The target is a glutaredoxin from unclassified Ounavirinae, or possibly one domain of it: MDSLIYATQKISLKGDNTMYIIYSKNGCPKCDVAKNMAKARNIPHRVKMLDVDYTIDEVFEIAGQPIRQMPYIINIGEAGTIRQVGSLEDFMKEVNN

The starting design is a 63-residue minibinder: PSPARRRDLRDLARSLRRLIDILEREINGEPVAPQENYWDPDEVPSLLRMHRRMFAETMAELA

In silico complex, binder last:
């Protein structure tokens, strides 16, 4: 009877406690779009800068493979669960729904 | 929009404009610095549409 309303509210609440990590570098126009879009849409996020906040090997380990492009985005869920998001395109598709 | 909102939108618009310019150069066969960006050539038209749409929406809110 009221399960549709409950499910809809649960989906919204799931998004409230997550945070994106945007692995970025200097001189990266796609990285700037990712960061600025997250800011303009009030999306909880943190930007990490290559060779300042992380090394290339660290992001390869997080992705589970060498990445082919920057930025690389993940989502940190409740209890620190890591979810792979991927490229700027993947990020834009998921937050622009 | 508030002054802070307007600043965020202007920053987004600026970064979108820059990326759109790069994508337009790619379509026109002009050189793009390889170390900055990587795209599958087949993706460029859809990428350009995506960023142009977001740019237009951003500019509309700034109006």
């Amino acid at each position: 009877m009221d399960s549709l309303i409950y499910a809809t509210q649960k989906i919204s609440l799931k998004g409230d406690n997550t945070m994106y990590i945007i692995y970025s570098k200097n001189g990266c126009p796609k990285c700037d779009v990712a960061k600025n879009m997250a800011k303009a849409r009030n999306i909880p996020h943190r930007v990490k800068m290559l060779d300042v906040d992380y090394t290339i090997d660290e992001v390869f380990e997080i992705a589970g493979q060498p990445i082919r492009q920057m930025p690389y985005i993940i989502n940190i869920g409740e209890a620190g669960t890591i979810r792979q998001v991927g490229s700027l395109e993947d990020f834009m598709k998921e937050v622009n729904n | 929009p508030s002054p802070a909102r307007r600043r965020d939108l202007r920053d987004l618009a600026r970064s979108l404009r820059r990326l759109i310019d790069i994508l337009e150069r790619e379509i026109n066969g002009e050189p793009v610095a390889p170390q900055e960006n990587y795209w599958d050539p087949d993706e460029v038209p859809s990428l350009l549409r995506m960023h142009r749409r977001m740019f237009a929406e951003t500019m509309a809110e700034l109006a």

The site is mostly helical. Binder helix 1 runs along target P29 to A40, with L12, L16 and L19 over the nonpolar patch formed by target V33 and M37. Helix 2 meets target M37, E89, M92 and K93, and the binder's connecting loop reaches target K30 and R68. All structures and effects described here are predictions from models, with no experimental test behind them.

Each variant is made from the parent, the best design up to that point, and every substitution is in the binder.

## Variant 1: H51S

H51, in helix 2, rests against target M92. With serine there, the design is predicted to bind more tightly and becomes the parent. S51 only grazes that methionine, but E43 and S46 gain hydrogen bonds to target Q69 and E89 respectively, and L47 reaches target K30. D11 loses its salt bridge to target K39. Removing the bulky ring may let helix 2 settle more favorably.

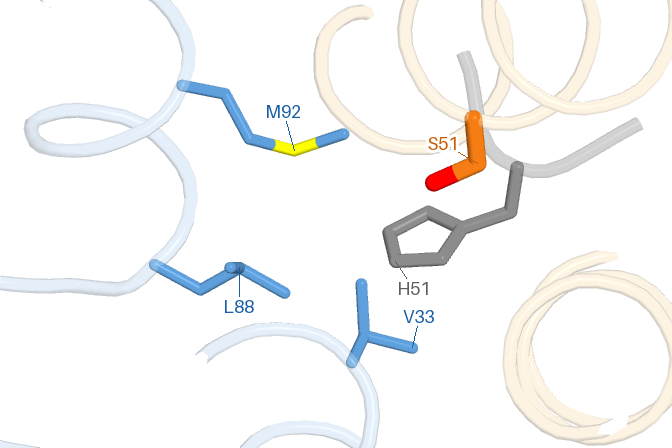
H51S beside target V33, L88 and M92, with the old side chain gray, the new one orange and target residues blue. Dashes in these pictures mark polar contacts in a single prediction; the description keeps to bonds found in a majority of the models.

## Variant 2: R5I/R18F/M50N

R5 hydrogen-bonds to the backbone of target A40, R18 pairs with target D32, and M50 lies against target M92 and K93. Predicted binding is about the same, so the parent stays. I5 has no steady contact, F18 meets target P29, and N50 hydrogen-bonds to target E89. The gains may offset the losses.

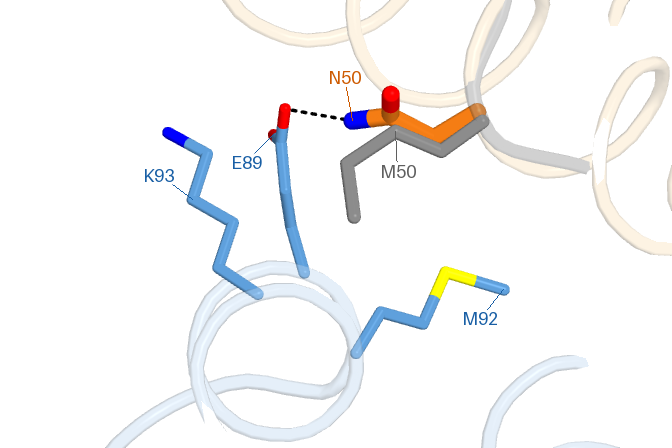
M50N with target E89, M92 and K93.

## Variant 3: E30L

E30 sits in the binder's loop without a lasting target contact. Leucine leaves predicted binding essentially unchanged and is not kept. It finds no partner either, which probably explains why trading a charge for a nonpolar group matters little.

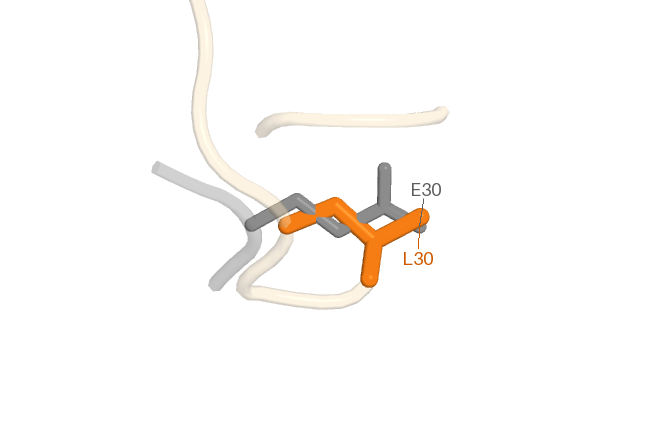
E30L, with no target residue near enough to draw.

## Variant 4: D8K/P34A/W39F

D8, in helix 1, touches target A40 and forms a salt bridge with target K39. In the loop, P34 has no steady partner and W39 leans on target K30. This variant is predicted to bind far more weakly, and it cannot be placed reliably. K8 may repel target K39, and phenylalanine offers less surface than tryptophan, but the effects cannot be separated.

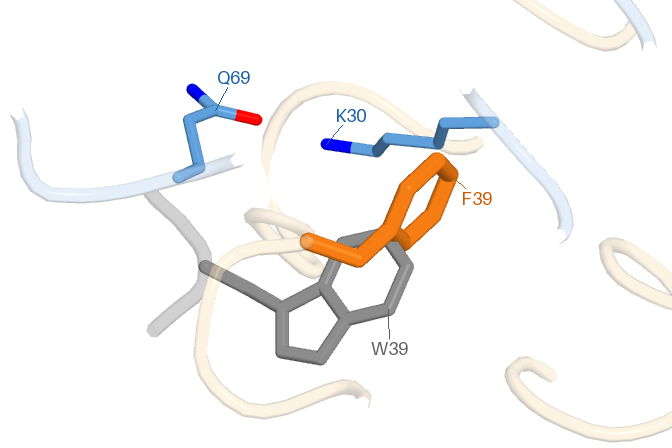
W39F overlaid on the parent's pose, with target K30 and Q69.

## Variant 5: D11F/L12V/E61Q

D11 hydrogen-bonds through its backbone to target N36, L12 nestles among target N36, M37 and A40, and E61 makes no steady contact. Modelled binding is much weaker, with no dependable arrangement of the complex. Valine is shorter than leucine and less suited to a helix, so it may underfill the patch, though the other substitutions could contribute.

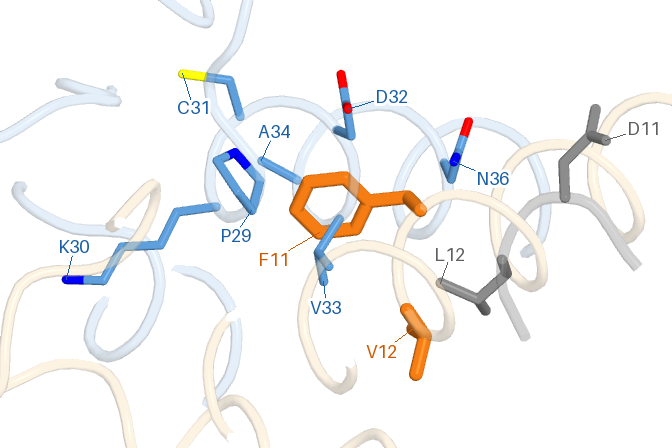
D11F/L12V on the parent's pose, with target residues including D32, V33 and N36.

## Variant 6: R5I

R5, the helix 1 partner of the target A40 backbone, now changes alone. The design is predicted to bind far more weakly, and its placement is uncertain. Isoleucine's side chain cannot donate a hydrogen bond, so an anchor may be lost. Variant 2 tolerates the same substitution, perhaps because R18F or M50N compensates.

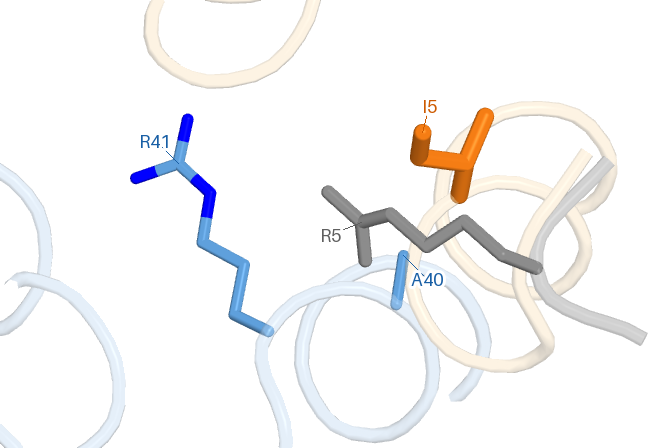
R5I overlaid on the parent's pose, with target A40 and R41.

## Variant 7: S15A/L47R/E61K

S15, in helix 1, touches target D32 and V33 and hydrogen-bonds to target N36. In helix 2, L47 contacts target K30, L88 and E89, while E61 has no regular partner. Predicted binding falls sharply, and no trustworthy pose emerges. Losing the serine hydroxyl and putting a positive charge beside target K30 and L88 are both plausible causes.

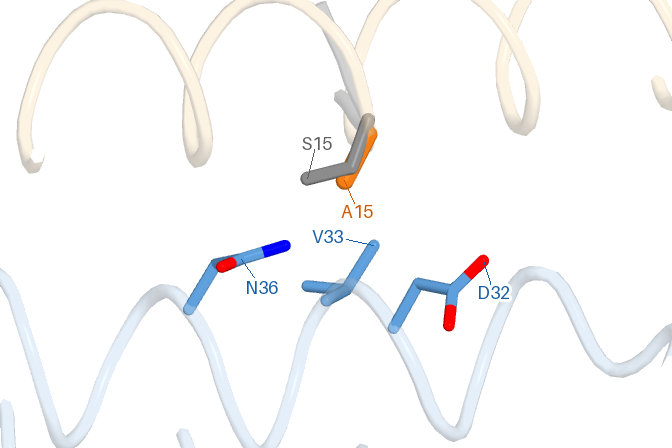
S15A with target D32, V33 and N36.

## Variant 8: S46R

S46, in helix 2, hydrogen-bonds to target E89. The arginine variant is predicted to bind about as tightly as the parent, which is retained. R46 forms a salt bridge with that glutamate but also approaches target K93, so attraction and repulsion may cancel.

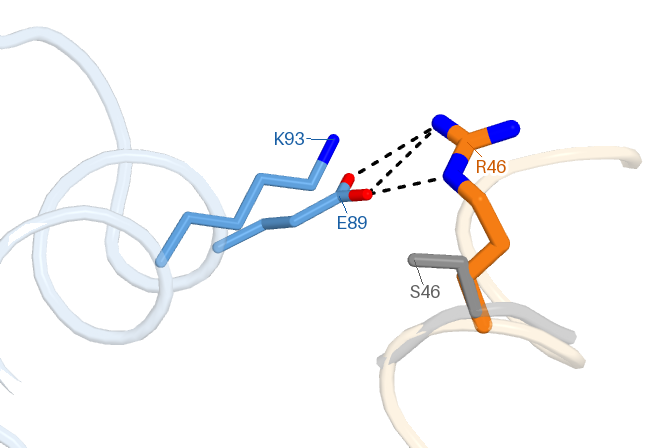
S46R with target E89 and K93.

## Variant 9: D11S/L16K/R18W

Along helix 1, the D11 backbone bonds to target N36, L16 covers target V33, and R18 pairs with target D32. The combination is predicted to bind far more weakly and has no well-defined position. Burying lysine against a valine is probably costly, although the lost salt bridge or D11S may also matter.

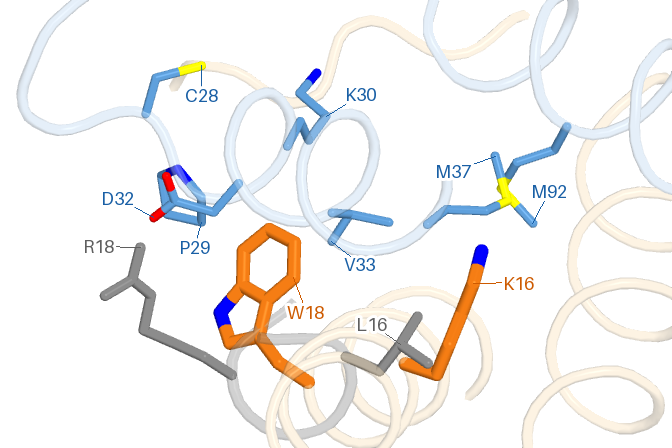
L16K/R18W with target residues including P29, D32, V33 and M37.

## Variant 10: D42N

D42, early in helix 2, has no persistent contact with the target. Neutralizing it makes no appreciable difference to predicted binding, and the parent stands. N42 is equally unengaged, suggesting that the interface does not depend on this charge.

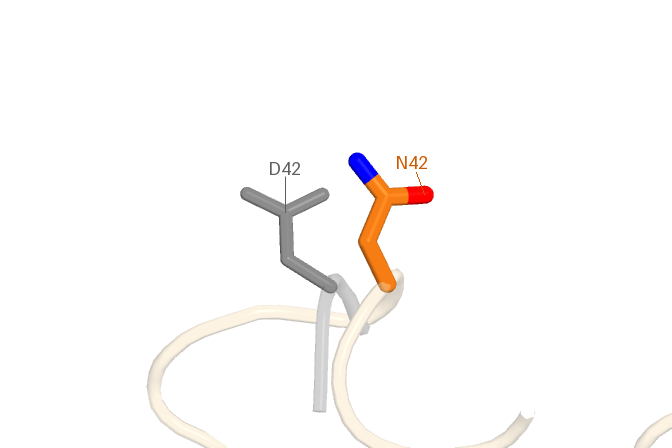
D42N, with no target residue close enough to show.

## Variant 11: D8M/E26K/S46R

D8 touches target K39 and A40, pairing with the lysine. E26, in helix 1, has no steady contact, and S46 hydrogen-bonds to target E89. This variant is predicted to bind more tightly, and all three substitutions join H51S in the parent.

M8 lies against the same target residues without the salt bridge, and K26 stays free. R46 pairs with target E89 near K93, while binder E43 loses its hydrogen bond to target Q69. Since S46R alone is neutral, the gain probably involves methionine's nonpolar contact, the charge reversal at position 26, or the combination.

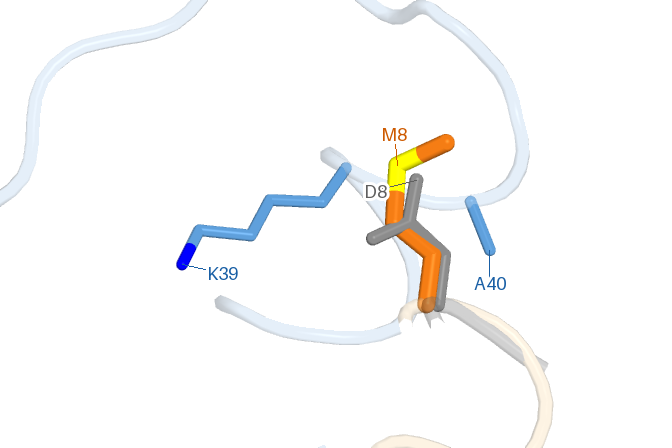
D8M with target K39 and A40.

## Variant 12: R5Q

R5 still bonds to the backbone of target A40 in the new parent. With glutamine, the design is predicted to bind much more weakly and lacks a reliable pose. Glutamine can donate hydrogen bonds, so arginine's reach or charge may be what counts.

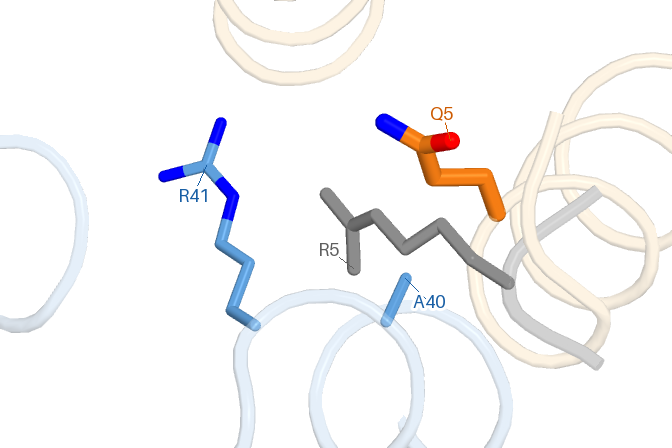
R5Q on the parent's pose, with target A40 and R41.

## Variant 13: L12N/Y38G/S51A

L12 sits against target N36 and M37, loop residue Y38 rests on target R68, and S51 brushes target M92. A large loss of binding is predicted, leaving the new contacts uncertain. Asparagine makes a nonpolar contact polar, and glycine removes a ring and may loosen the loop, but no single cause is isolated.

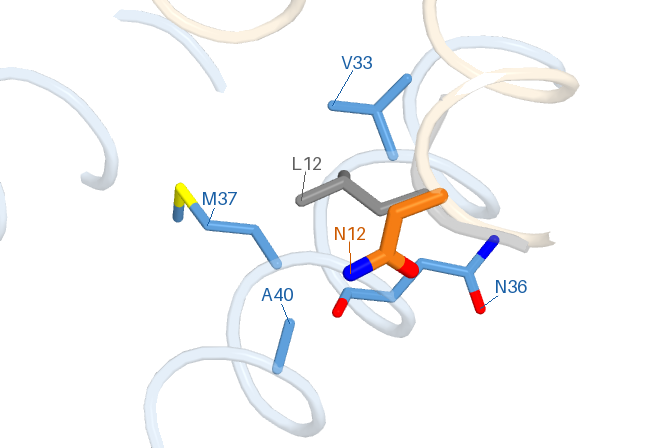
L12N on the parent's pose, with target V33, N36, M37 and A40.

## Variant 14: L16A/N37R/E43D

L16 covers target V33. Loop residue N37 touches target Q69 and M70, hydrogen-bonding to the latter's backbone, and E43 forms a salt bridge with target K30 near E89. The variant is predicted to bind more weakly. A16 hardly reaches the valine, R37 holds no contact, and D43 loses the bridge while staying near the like-charged target E89. Any of these losses could contribute.

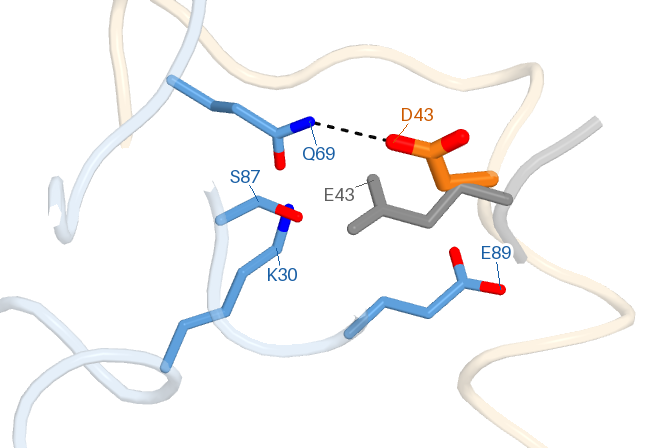
E43D with target K30, Q69, S87 and E89.

## Variant 15: M8P/D11N/R46S

M8 contacts target K39 and A40, the D11 backbone bonds to target N36, and R46 pairs with target E89. Computed binding is far weaker, with no credible placement. Proline lacks the backbone NH that a helix needs and may distort helix 1, though the other substitutions cannot be excluded.

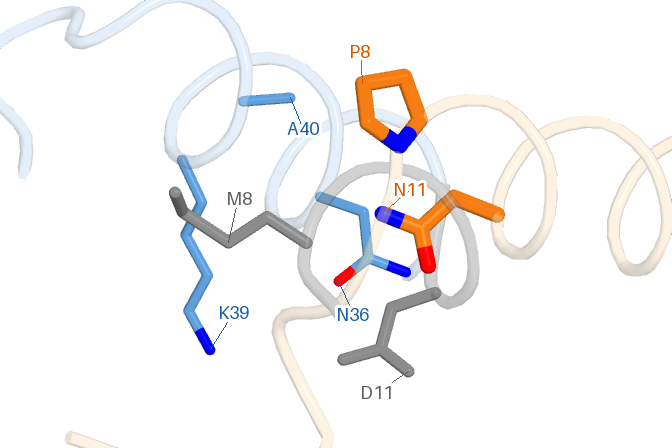
M8P/D11N on the parent's pose, with target N36, K39 and A40.

## Variant 16: L12I/N37T/R46K

L12 meets target N36 and M37, N37 holds target Q69 and M70, and R46 bridges to target E89. The result is predicted to bind far more weakly. I12 keeps the same partners, but T37 loses its own and only skims target K25 and K30. K46 touches target E89 without a salt bridge, and L47 gains contact with target M92. The lost polar interactions may explain the drop, although isoleucine's branching could also fit poorly.

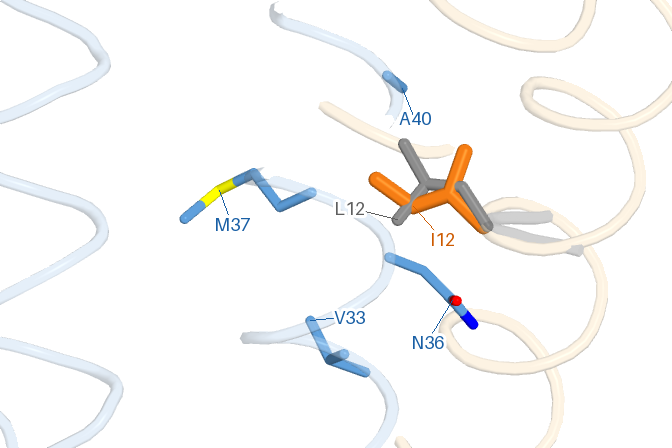
L12I with target V33, N36, M37 and A40.

## Variant 17: N37E/W39L/M50K

N37 engages target Q69 and M70, W39 lies on target K30, and M50 spans target M92 and K93. Predicted binding weakens greatly, and the binder shifts. E37 ends up near the like-charged target E78, L39 grazes target I76, and K50 has no steady partner. Binder E43 also loses its bridge to target K30. Changing loop and helix 2 contacts together probably removes too much support for the original pose.

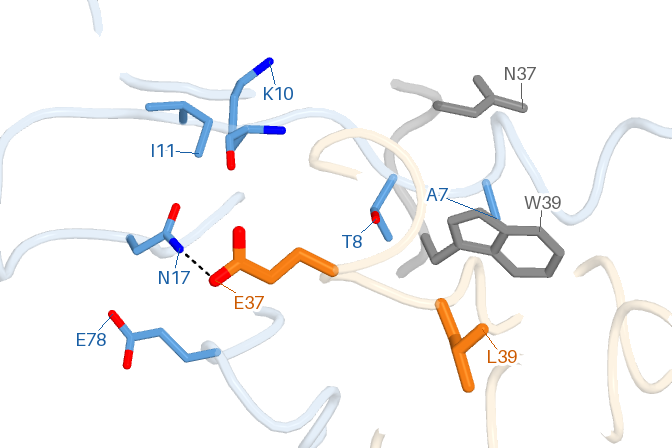
N37E/W39L with the parent laid onto the new pose, near target residues including K10, I11 and E78.

## Variant 18: L12K

L12, against target N36 and M37, is replaced on its own. The lysine variant is predicted to bind far more weakly and cannot be positioned with confidence. A charge is probably poorly accommodated against the target methionine, which fits a preference for a well-fitting nonpolar side chain here.

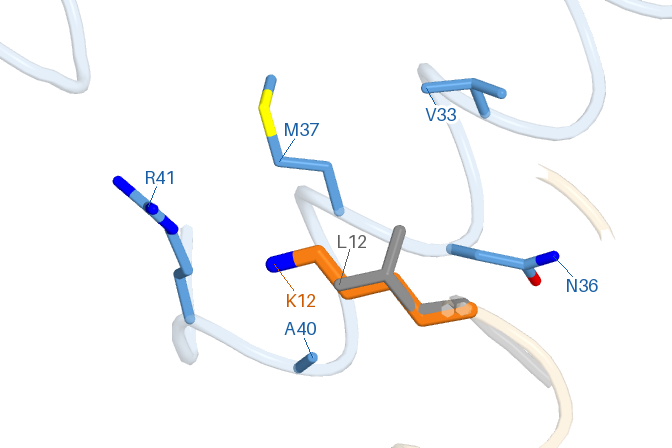
L12K on the parent's pose, with target V33, N36, M37, A40 and R41.

## The resulting design

The best design overall is variant 11, which carries D8M/E26K/S46R/H51S: PSPARRRMLRDLARSLRRLIDILERKINGEPVAPQENYWDPDEVPRLLRMSRRMFAETMAELA

It is predicted to bind more tightly than the starting design, and its interface is modelled with confidence.

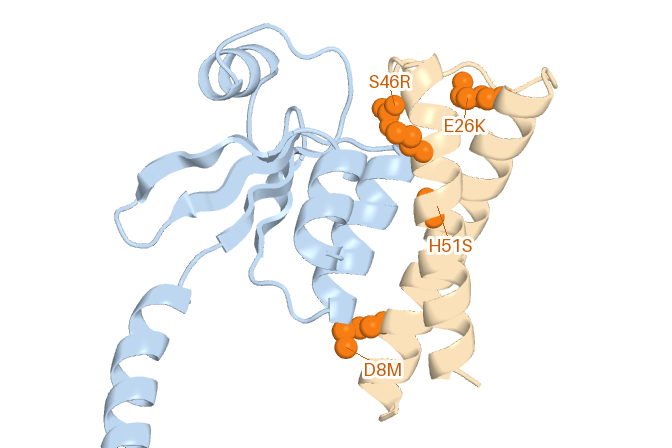
The final complex, with the target pale blue, the binder pale orange and side chains that differ from the start as orange spheres.

## What this target wants

On binder helix 1, the predictions favor leucines at 12 and 16 over target M37 and V33, and arginine at 5 reaching the target A40 backbone. Single substitutions support L12 and R5, although one combination tolerates losing R5. Support for L16, for M8 beside target K39 and A40, and for the S15 hydroxyl at target N36 comes only from combined changes.

In the loop, also on combined evidence, the models favor asparagine at 37 for the target M70 backbone, and aromatic rings at 38 and 39 against target R68 and K30. On helix 2, they prefer serine to histidine at 51. Nonpolar L47, M50 and M54 cover the surface around target L88, M92 and M37, while binder E43, R46 and E57 form salt bridges with target K30, E89 and R41 respectively. Binder positions 30 and 42 tolerate the substitutions tried.

The predictions argue most directly against lysine at binder position 12 and against replacing R5 alone. More tentatively, they discourage positive charges at 8, 16 and 47, proline within helix 1, and substitutions across loop positions 37 to 39.